The target is an ester cyclase from the Enterobacter cloacae complex.

Target sequence: FIQQSPLAVNFIDKTPPEGRKQGPEGAILASRAFRTAVPDLRCDVEQMIISGNRVVSHLHFHGTFTGTFGELKGKGQKIDFIATDIYEINDGKIVANWHIEDNLTLMKQLGAL

Starting minibinder: QVYFEIYSESWRELFLSILRAMRHARESGVGNDDYSVVTAEELQEIEDANADDRPELEFLFNQ

Co-folded model of the target and the binder:
């Protein structure tokens, strides 16, 4: 049984990086790109703050860079960085997301700096 | 930006945790102030107490 996306069809990325397509497709493509680089990616929820239909999640991502990321090829580097998401949720779906991650740490781990 | 793969098991589990935590906060009436803080340990307790609600929550995914 195929799982449907938790993102609403009218999902809005409130913090889109350059070039990201709005709607669920942008998030899906980015997710697939990173999963290609880090096939064993895991996410731990360190805490949540919940107020009505807004959720803040403090997240800790773990994995091993064994795939590819753009032109970079993984050599087994450890992936270990934090991120925070703010979700707006309506009718059981994510309708908006504000995202920030420790990009400096991540880029160093990927060997991009 | 990094997102989990939308259809991966890890993303589905995270989203189920979110829905459970939102329901728990609502049902608990925790102050009804403006927010509640849920630690990783409390989130695990909520998930353990509601292990059989997956079909109900997955139904919401399909709406």
């Amino acid at each position: 049984f195929i799982q449907q996306s938790p993102l609403a069809v009218n999902f809005i990325d409130k913090t889109p990086p350059e070039g990201r397509k709005q709607g669920p497709e942008g998030a899906i493509l980015a997710s697939r790109a990173f999963r290609t680089a880090v096939p064993d990616l895991r996410c731990d929820v360190e805490q949540m703050i919940i107020s009505g239909n807004r959720v803040v999640s403090h997240l800790h991502f773990h994995g091993t860079f064994t795939g590819t990321f753009g032109e970079l090829k993984g050599k087994g580097q450890k992936i270990d960085f934090i991120a925070t998401d703010i979700y707006e949720i309506n009718d059981g779906k994510i309708v908006a997301n504000w995202h920030i991650e420790d990009n400096l740490t991540l880029m160093k781990q990927l060997g991009a700096l | 930006q990094v997102y989990f793969e939308i259809y991966s098991e890890s993303w589905r589990e995270l989203f189920l945790s979110i829905l459970r935590a939102m329901r728990h906060a609502r049902e608990s009436g925790v102050g009804n102030d403006d927010y509640s803080v849920v630690t990783a340990e409390e989130l695990q307790e909520i998930e353990d107490a509601n292990a059989d609600d997956r079909p109900e929550l997955e139904f919401l995914f399909n709406q």

All structures and effects on binding described here were computed with a model, not measured.

## Mutant 1: the binder's strand

The S36->V mutant was classed as neutral for predicted affinity. Binder residue 36 paired with target I50 through a main-chain hydrogen bond, which valine made just as serine had. The starting design remained the parent, meaning the best design so far, on which each mutant was built and against which it was judged.

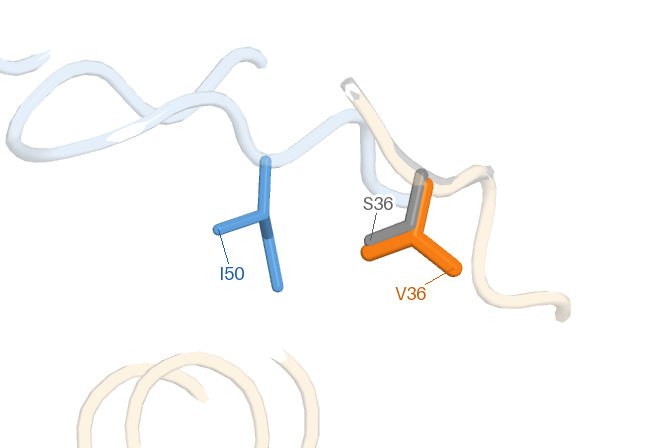
S36->V beside target I50, with the old side chain in gray, the new one in orange and the target in blue. The close-ups each come from a single predicted structure, whose polar contacts are dashed; the description keeps to bonds found in a majority of the models.

## Mutant 2: two aromatics and a threonine

Predicted affinity for W11->T/T39->L/F61->Q fell below the parent's. In the parent, binder W11 lay against target P6, Y87 and I94, binder F61 also covered P6, and T39 only grazed the target. The mutant could not be placed reliably. Lost aromatic packing is a plausible cause, but no single swap can be blamed.

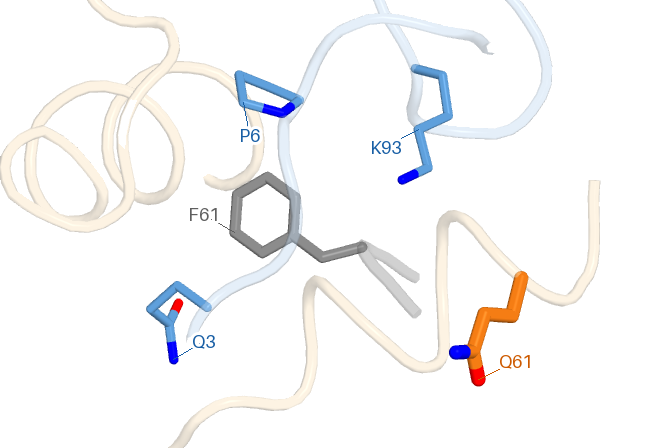
F61->Q laid onto the parent's pose, with target Q3, P6 and K93.

## Mutant 3: two loops and the first helix

In the Y7->N/S10->W/D34->H mutant, modelled recognition of the target was poorer. Binder Y7 had made no consistent contact, S10 had brushed target R35, and D34 had a backbone hydrogen bond to target S51. With no dependable pose for the mutant, these sparse contacts left the decline unexplained.

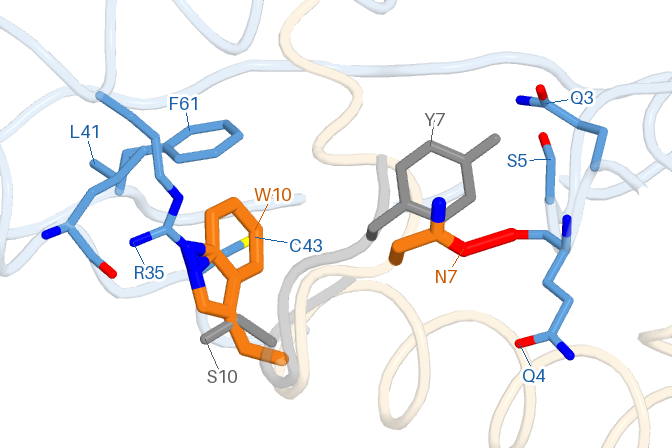
Y7->N and S10->W, with target Q3, Q4, S5, R35, L41, C43 and F61.

## Mutant 4: a loop aspartate

With D34->Q, predicted affinity held steady. Glutamine kept the backbone hydrogen bond to target S51, suggesting that this binder loop did not need the negative charge. The swap was not kept.

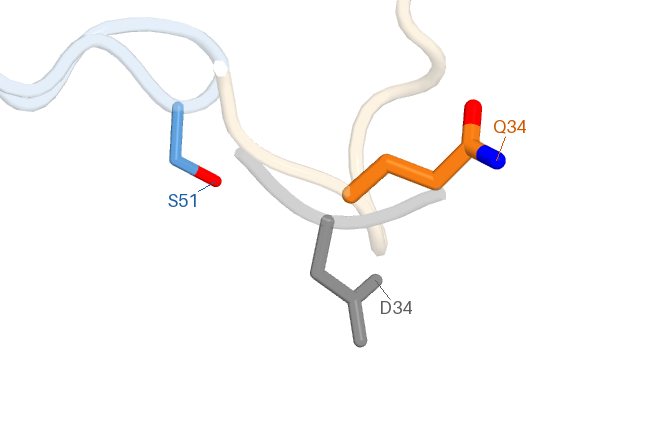
D34->Q beside target S51.

## Mutant 5: tryptophan in the strand

V37->W was classed as strongly reducing predicted affinity. The valine had only skimmed target Q47, M48 and I49, but its binder neighbours S36 and V38 both paired with that target strand. A bulky indole between them may have disturbed the pairing, though the mutant's placement was too uncertain to tell.

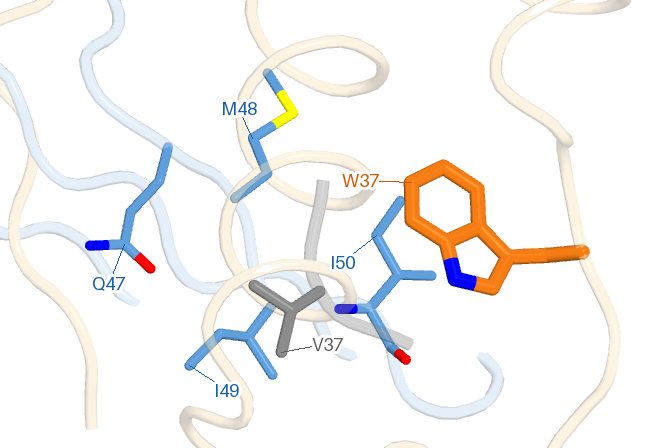
V37->W laid onto the parent's pose, with target Q47, M48, I49 and I50.

## Mutant 6: the N-terminal loop and a helix alanine

For Y3->E/I6->L/A21->G, computed affinity showed a decline from the parent. Binder Y3 had packed against target A27, S31 and H99 and hydrogen-bonded to N97, while binder I6 met target S5, L7 and I28. Binder A21 had hardly reached the target. No clear pose emerged. Trading a packed ring for a carboxylate could have hurt, as could a helix-loosening glycine.

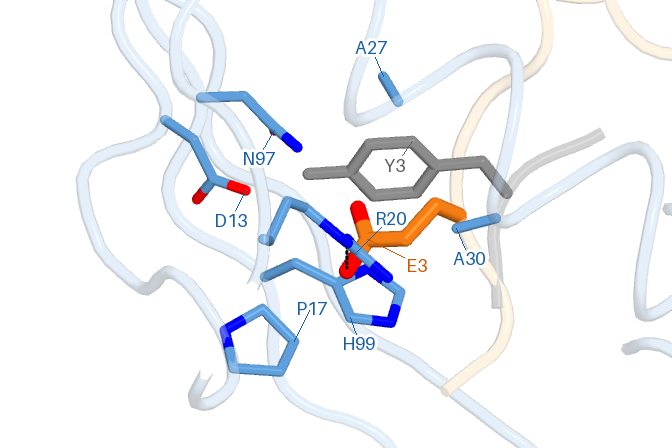
Y3->E among target D13, P17, R20, A27, A30, N97 and H99.

## Mutant 7: a ring at position 21

Recognition of the target was predicted to be poorer with A21->F. The alanine, on the binder's first helix, sat just within reach of target M48 and I50. There may have been too little room for a phenyl ring, but no trustworthy pose was available to confirm it.

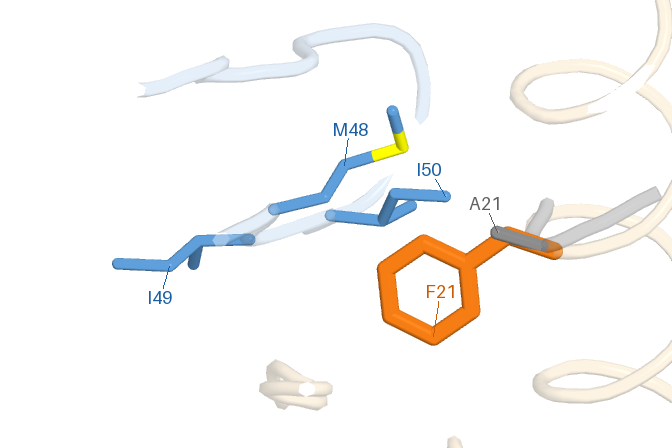
A21->F near target M48, I49 and I50.

## Mutant 8: both ends and the second helix

For V2->F/A40->E/F61->W, expected affinity declined. Binder V2 had nestled against target F34, F81 and E101, binder A40 lay near target V45 and E46, and binder F61 rested on target P6. All three swaps added bulk, but the mutant had no well-defined pose and their effects could not be separated.

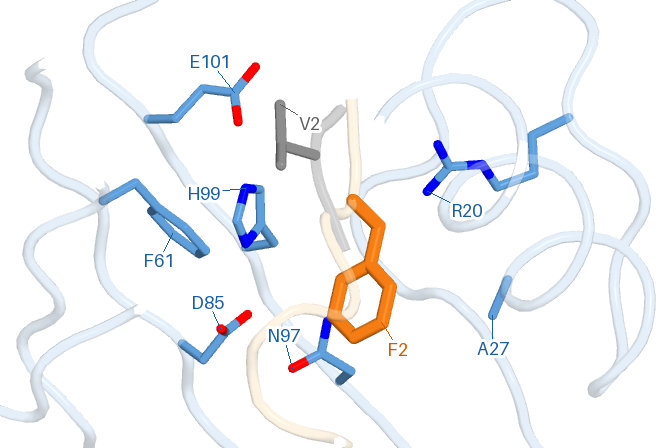
V2->F among target R20, A27, F61, D85, N97, H99 and E101.

## Mutant 9: a charge at position 19

The prediction classed L19->D as affinity-reducing. Leucine had made only glancing contact with target G92, and the mutant could not be placed with confidence. Aspartate is a poor helix former and costly to shield from water, either of which might count against it here. The starting design was still the parent.

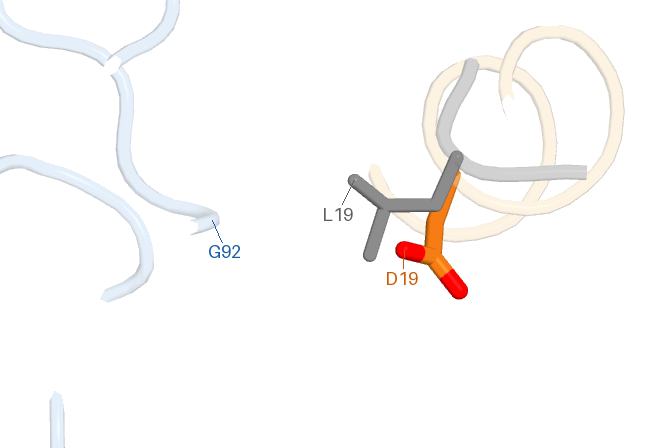
L19->D near target G92.

## Mutant 10: the first helix and the strand

Predicted affinity for W11->E/L19->F/S36->V improved on the parent's, and all three swaps were carried forward. Where leucine had scarcely reached the target, binder F19 packed against target I89, G92, K93 and I94. Binder E11 gave up the tryptophan's packing and only brushed target S31, while V36 kept its strand pairing.

The pose also shifted. Binder S10 gained contact with target R42 and a hydrogen bond to the C43 backbone, and binder L14 reached target L59, while binder F15 left target G92 and K93. A ring on that largely nonpolar patch is an appealing explanation, consistent with the result for aspartate at 19. However, only S36->V had been tried alone, so the credit cannot be assigned.

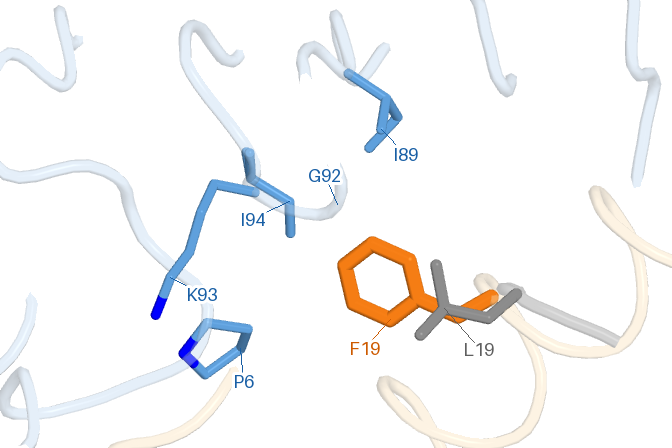
L19->F with target P6, I89, G92, K93 and I94.

## Mutant 11: a ring at position 14

In the L14->F mutant, predicted recognition was intact but no better, and the parent stayed. Leucine had packed against target L59, and phenylalanine added V45, S57 and Y87. Binder E11 gained a salt bridge to target R35, but binder S10 lost its contacts with target R42 and C43. The gains and losses may have cancelled.

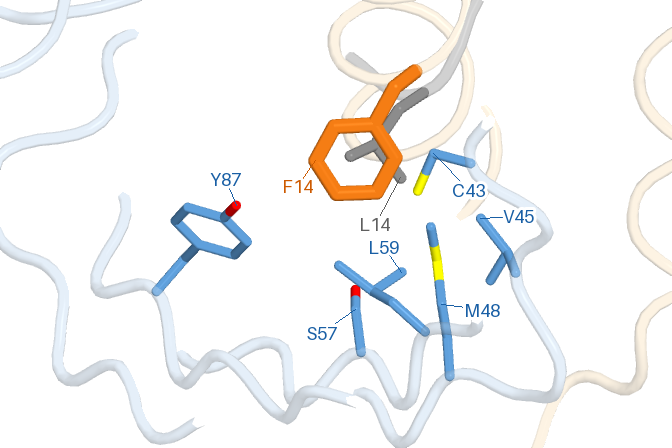
L14->F among target C43, V45, M48, S57, L59 and Y87.

## Mutant 12: an acid at position 10

With S10->D, computed affinity dropped. Aspartate formed a salt bridge with target R42 but lost the serine's hydrogen bond to the backbone of target C43. A hydroxyl can donate a hydrogen bond where a carboxylate cannot, and the new charge pair apparently did not compensate.

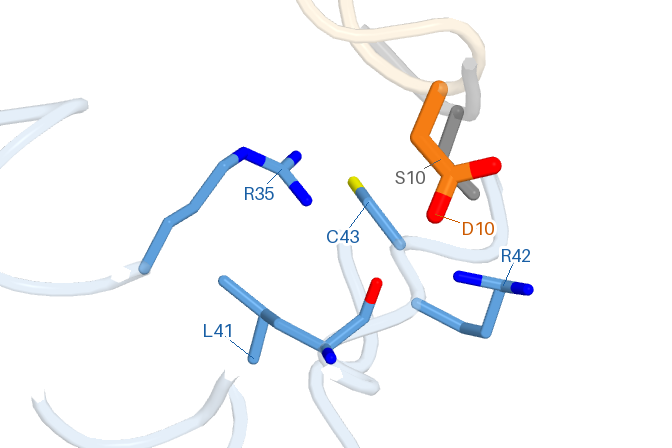
S10->D with target R35, L41, R42 and C43.

## Mutant 13: an amide at position 10

S10->Q was classed as lowering predicted affinity. Glutamine still lay against target R42, but bonded to the backbone of L41 instead of C43, and binder L14 came off target L59. Together with the aspartate result, this suggested that serine's short hydroxyl suited the spacing here, and S10 stayed.

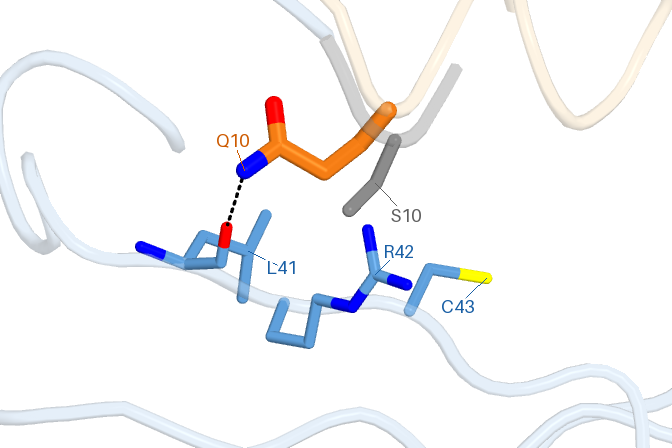
S10->Q with target L41, R42 and C43.

## Mutant 14: three loop positions

For I6->D/N32->D/Y35->V, modelled affinity showed a large improvement, and this mutant became the parent. Binder I6 had only skirted target S31 and R35 since the pose shifted, whereas D6 packed against target I28 and formed a salt bridge with target R32. Binder D32 gained a main-chain hydrogen bond with target G52, while V35 gave up the tyrosine's packing on target I49 and S51.

Binder V2 also settled against target S5 and P24, pairing with the S5 backbone. An acid plausibly suits the arginine-bearing target helix, but the new backbone pairing may have mattered as much, and none of these swaps was tested alone.

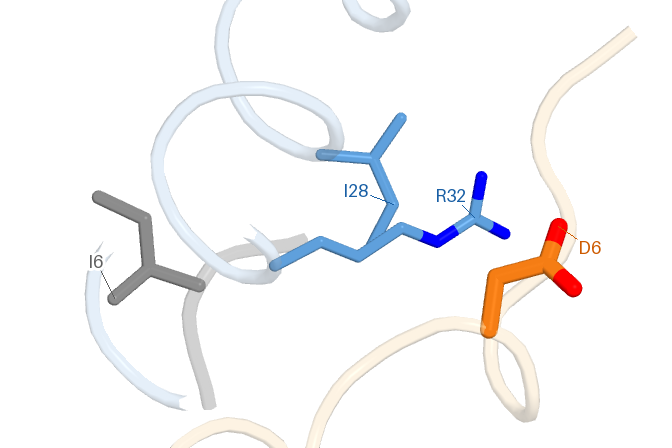
I6->D with target I28 and R32, the old binder laid onto the new pose.

## Mutant 15: positions 2, 43 and 62

In the V2->G/L43->F/N62->M mutant, predicted recognition was far poorer. Glycine kept a backbone hydrogen bond to target S5 but lost the valine's packing on S5, P24, E25 and I28. Methionine lost the asparagine's hydrogen bonds to target I2, Q3 and Q4. Binder F43 met target V45 and M48, as leucine had. The losses at the binder's two ends offer a likely reason, although crowding at 43 could also have contributed.

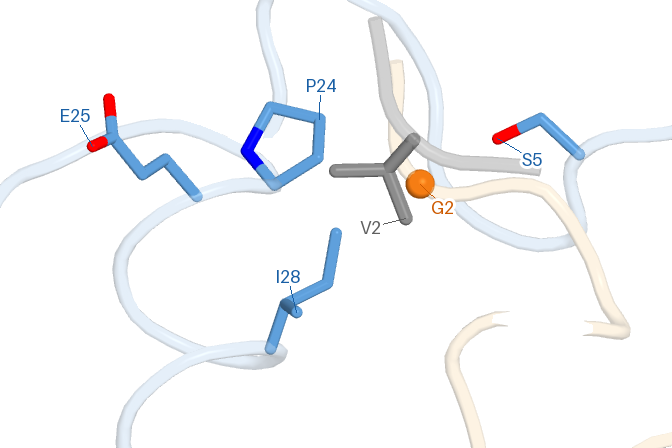
V2->G with target S5, P24, E25 and I28.

## Mutant 16: proline in a loop

For D34->P, expected affinity declined. The backbone hydrogen bond to target S51 disappeared, as did binder M22's packing on target I50 and binder D6's salt bridge. Glutamine had been tolerated here in an earlier parent, so the trouble probably lay in proline's constrained backbone and missing amide hydrogen.

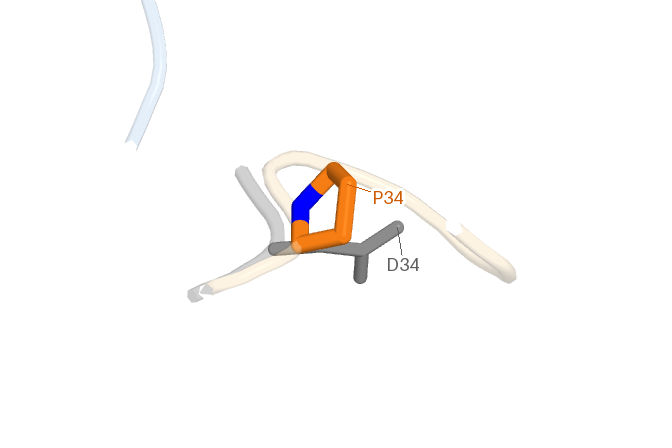
D34->P, with no target residue close enough to be drawn.

## Mutant 17: proline at the N-terminus

Q1->P was classed as affinity-neutral in the prediction and was not kept. Glutamine had only grazed target Q4 and E25, and proline made no lasting contact. The salt bridge from binder D6 to target R32 vanished here too, suggesting that it was not essential.

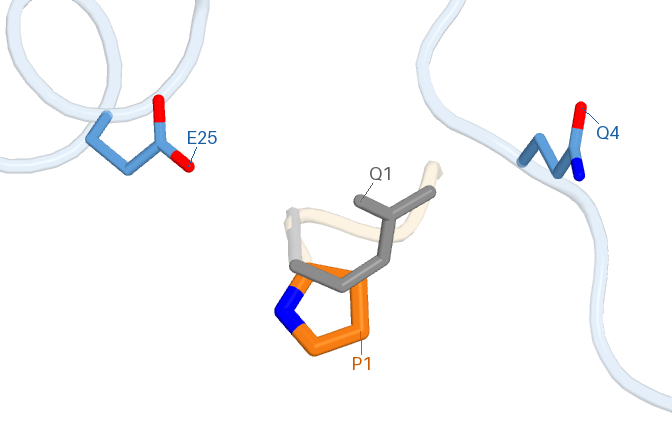
Q1->P near target Q4 and E25.

## Mutant 18: alanine in the third helix

Predicted affinity for F59->A rose above the parent's, and the swap was carried forward. The phenylalanine had lightly touched target F1 and Q3, and alanine remained marginally near Q3, while binder F19 lost its packing on target P6. These contacts did not explain the gain.

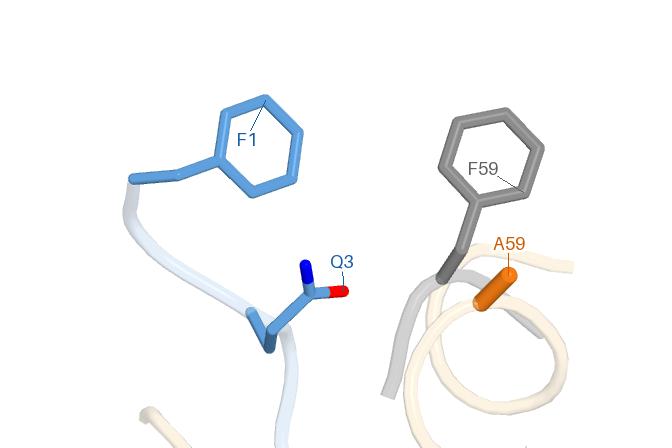
F59->A near target F1 and Q3.

## Mutant 19: positions 11, 35 and 43

With E11->G/V35->I/L43->F, modelled recognition was much poorer. Glycine removed binder E11's hydrogen bond to target S31, binder I35 stayed peripheral, and F43 kept the leucine's partners, target V45 and M48. The pose shifted, and binder V2 left target S5 and P24 for F34, one of its partners in the starting design. A more flexible first helix or extra bulk at 43 might have been responsible, but neither was isolated.

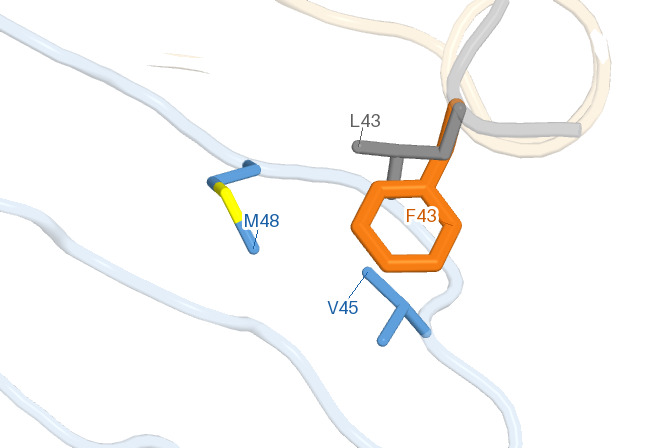
L43->F against target V45 and M48.

## What the predictions favor

The best design was mutant 18, with far better predicted affinity than the start. It carried I6->D/W11->E/L19->F/N32->D/Y35->V/S36->V/F59->A.

Final sequence: QVYFEDYSESERELFLSIFRAMRHARESGVGDDDVVVVTAEELQEIEDANADDRPELEALFNQ

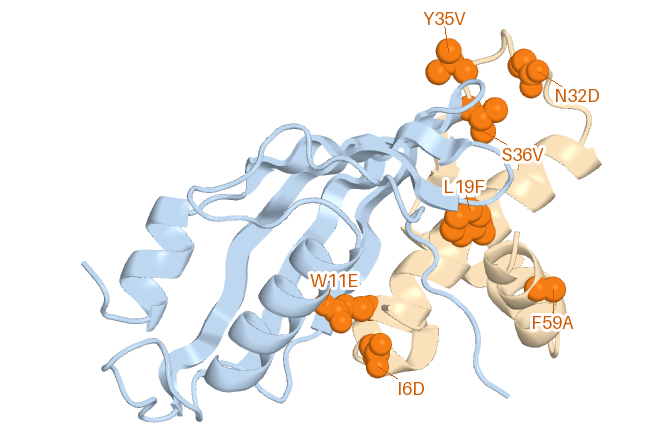
The whole final complex, with the target in pale blue, the binder in pale orange and the side chains that differ from the start as orange spheres.

The predictions favor a hydrophobic helix face laid across the target's sheet. In the final model, binder L14, I18 and M22 covered target M48, I50, V55, L59, Y87 and I89, while aromatic F15 and F19 covered the target patch around P6, G92 and I94. Binder L43 extended this surface to target V45, and binder F61 added a ring on target P6.

Beside that core, they favor backbone hydrogen bonds along the target's strand from E46 to G52, made by binder residues 32, 34, 36, 38 and 40. Side-chain identity seemed secondary at 34 and 36, provided the bond survived.

At the binder's ends, they favor nonpolar V2 against target P24 and I28, aromatic Y3, F4 and Y7 along the target's N-terminal loop, and a hydrogen-bonding amide at 62. They also favor a small hydroxyl at binder position 10, facing target C43. Acids at 6 and 11 appear to suit the target helix, although both arrived with other swaps, and alanine was preferred to phenylalanine at 59.

In the binder, the predictions argue against large rings at 21 and 37, aspartate at 19, aspartate or glutamine at 10, and proline at 34. Glycine at 2 or 11 and phenylalanine at 43 also deserve caution, though each was seen only in combination.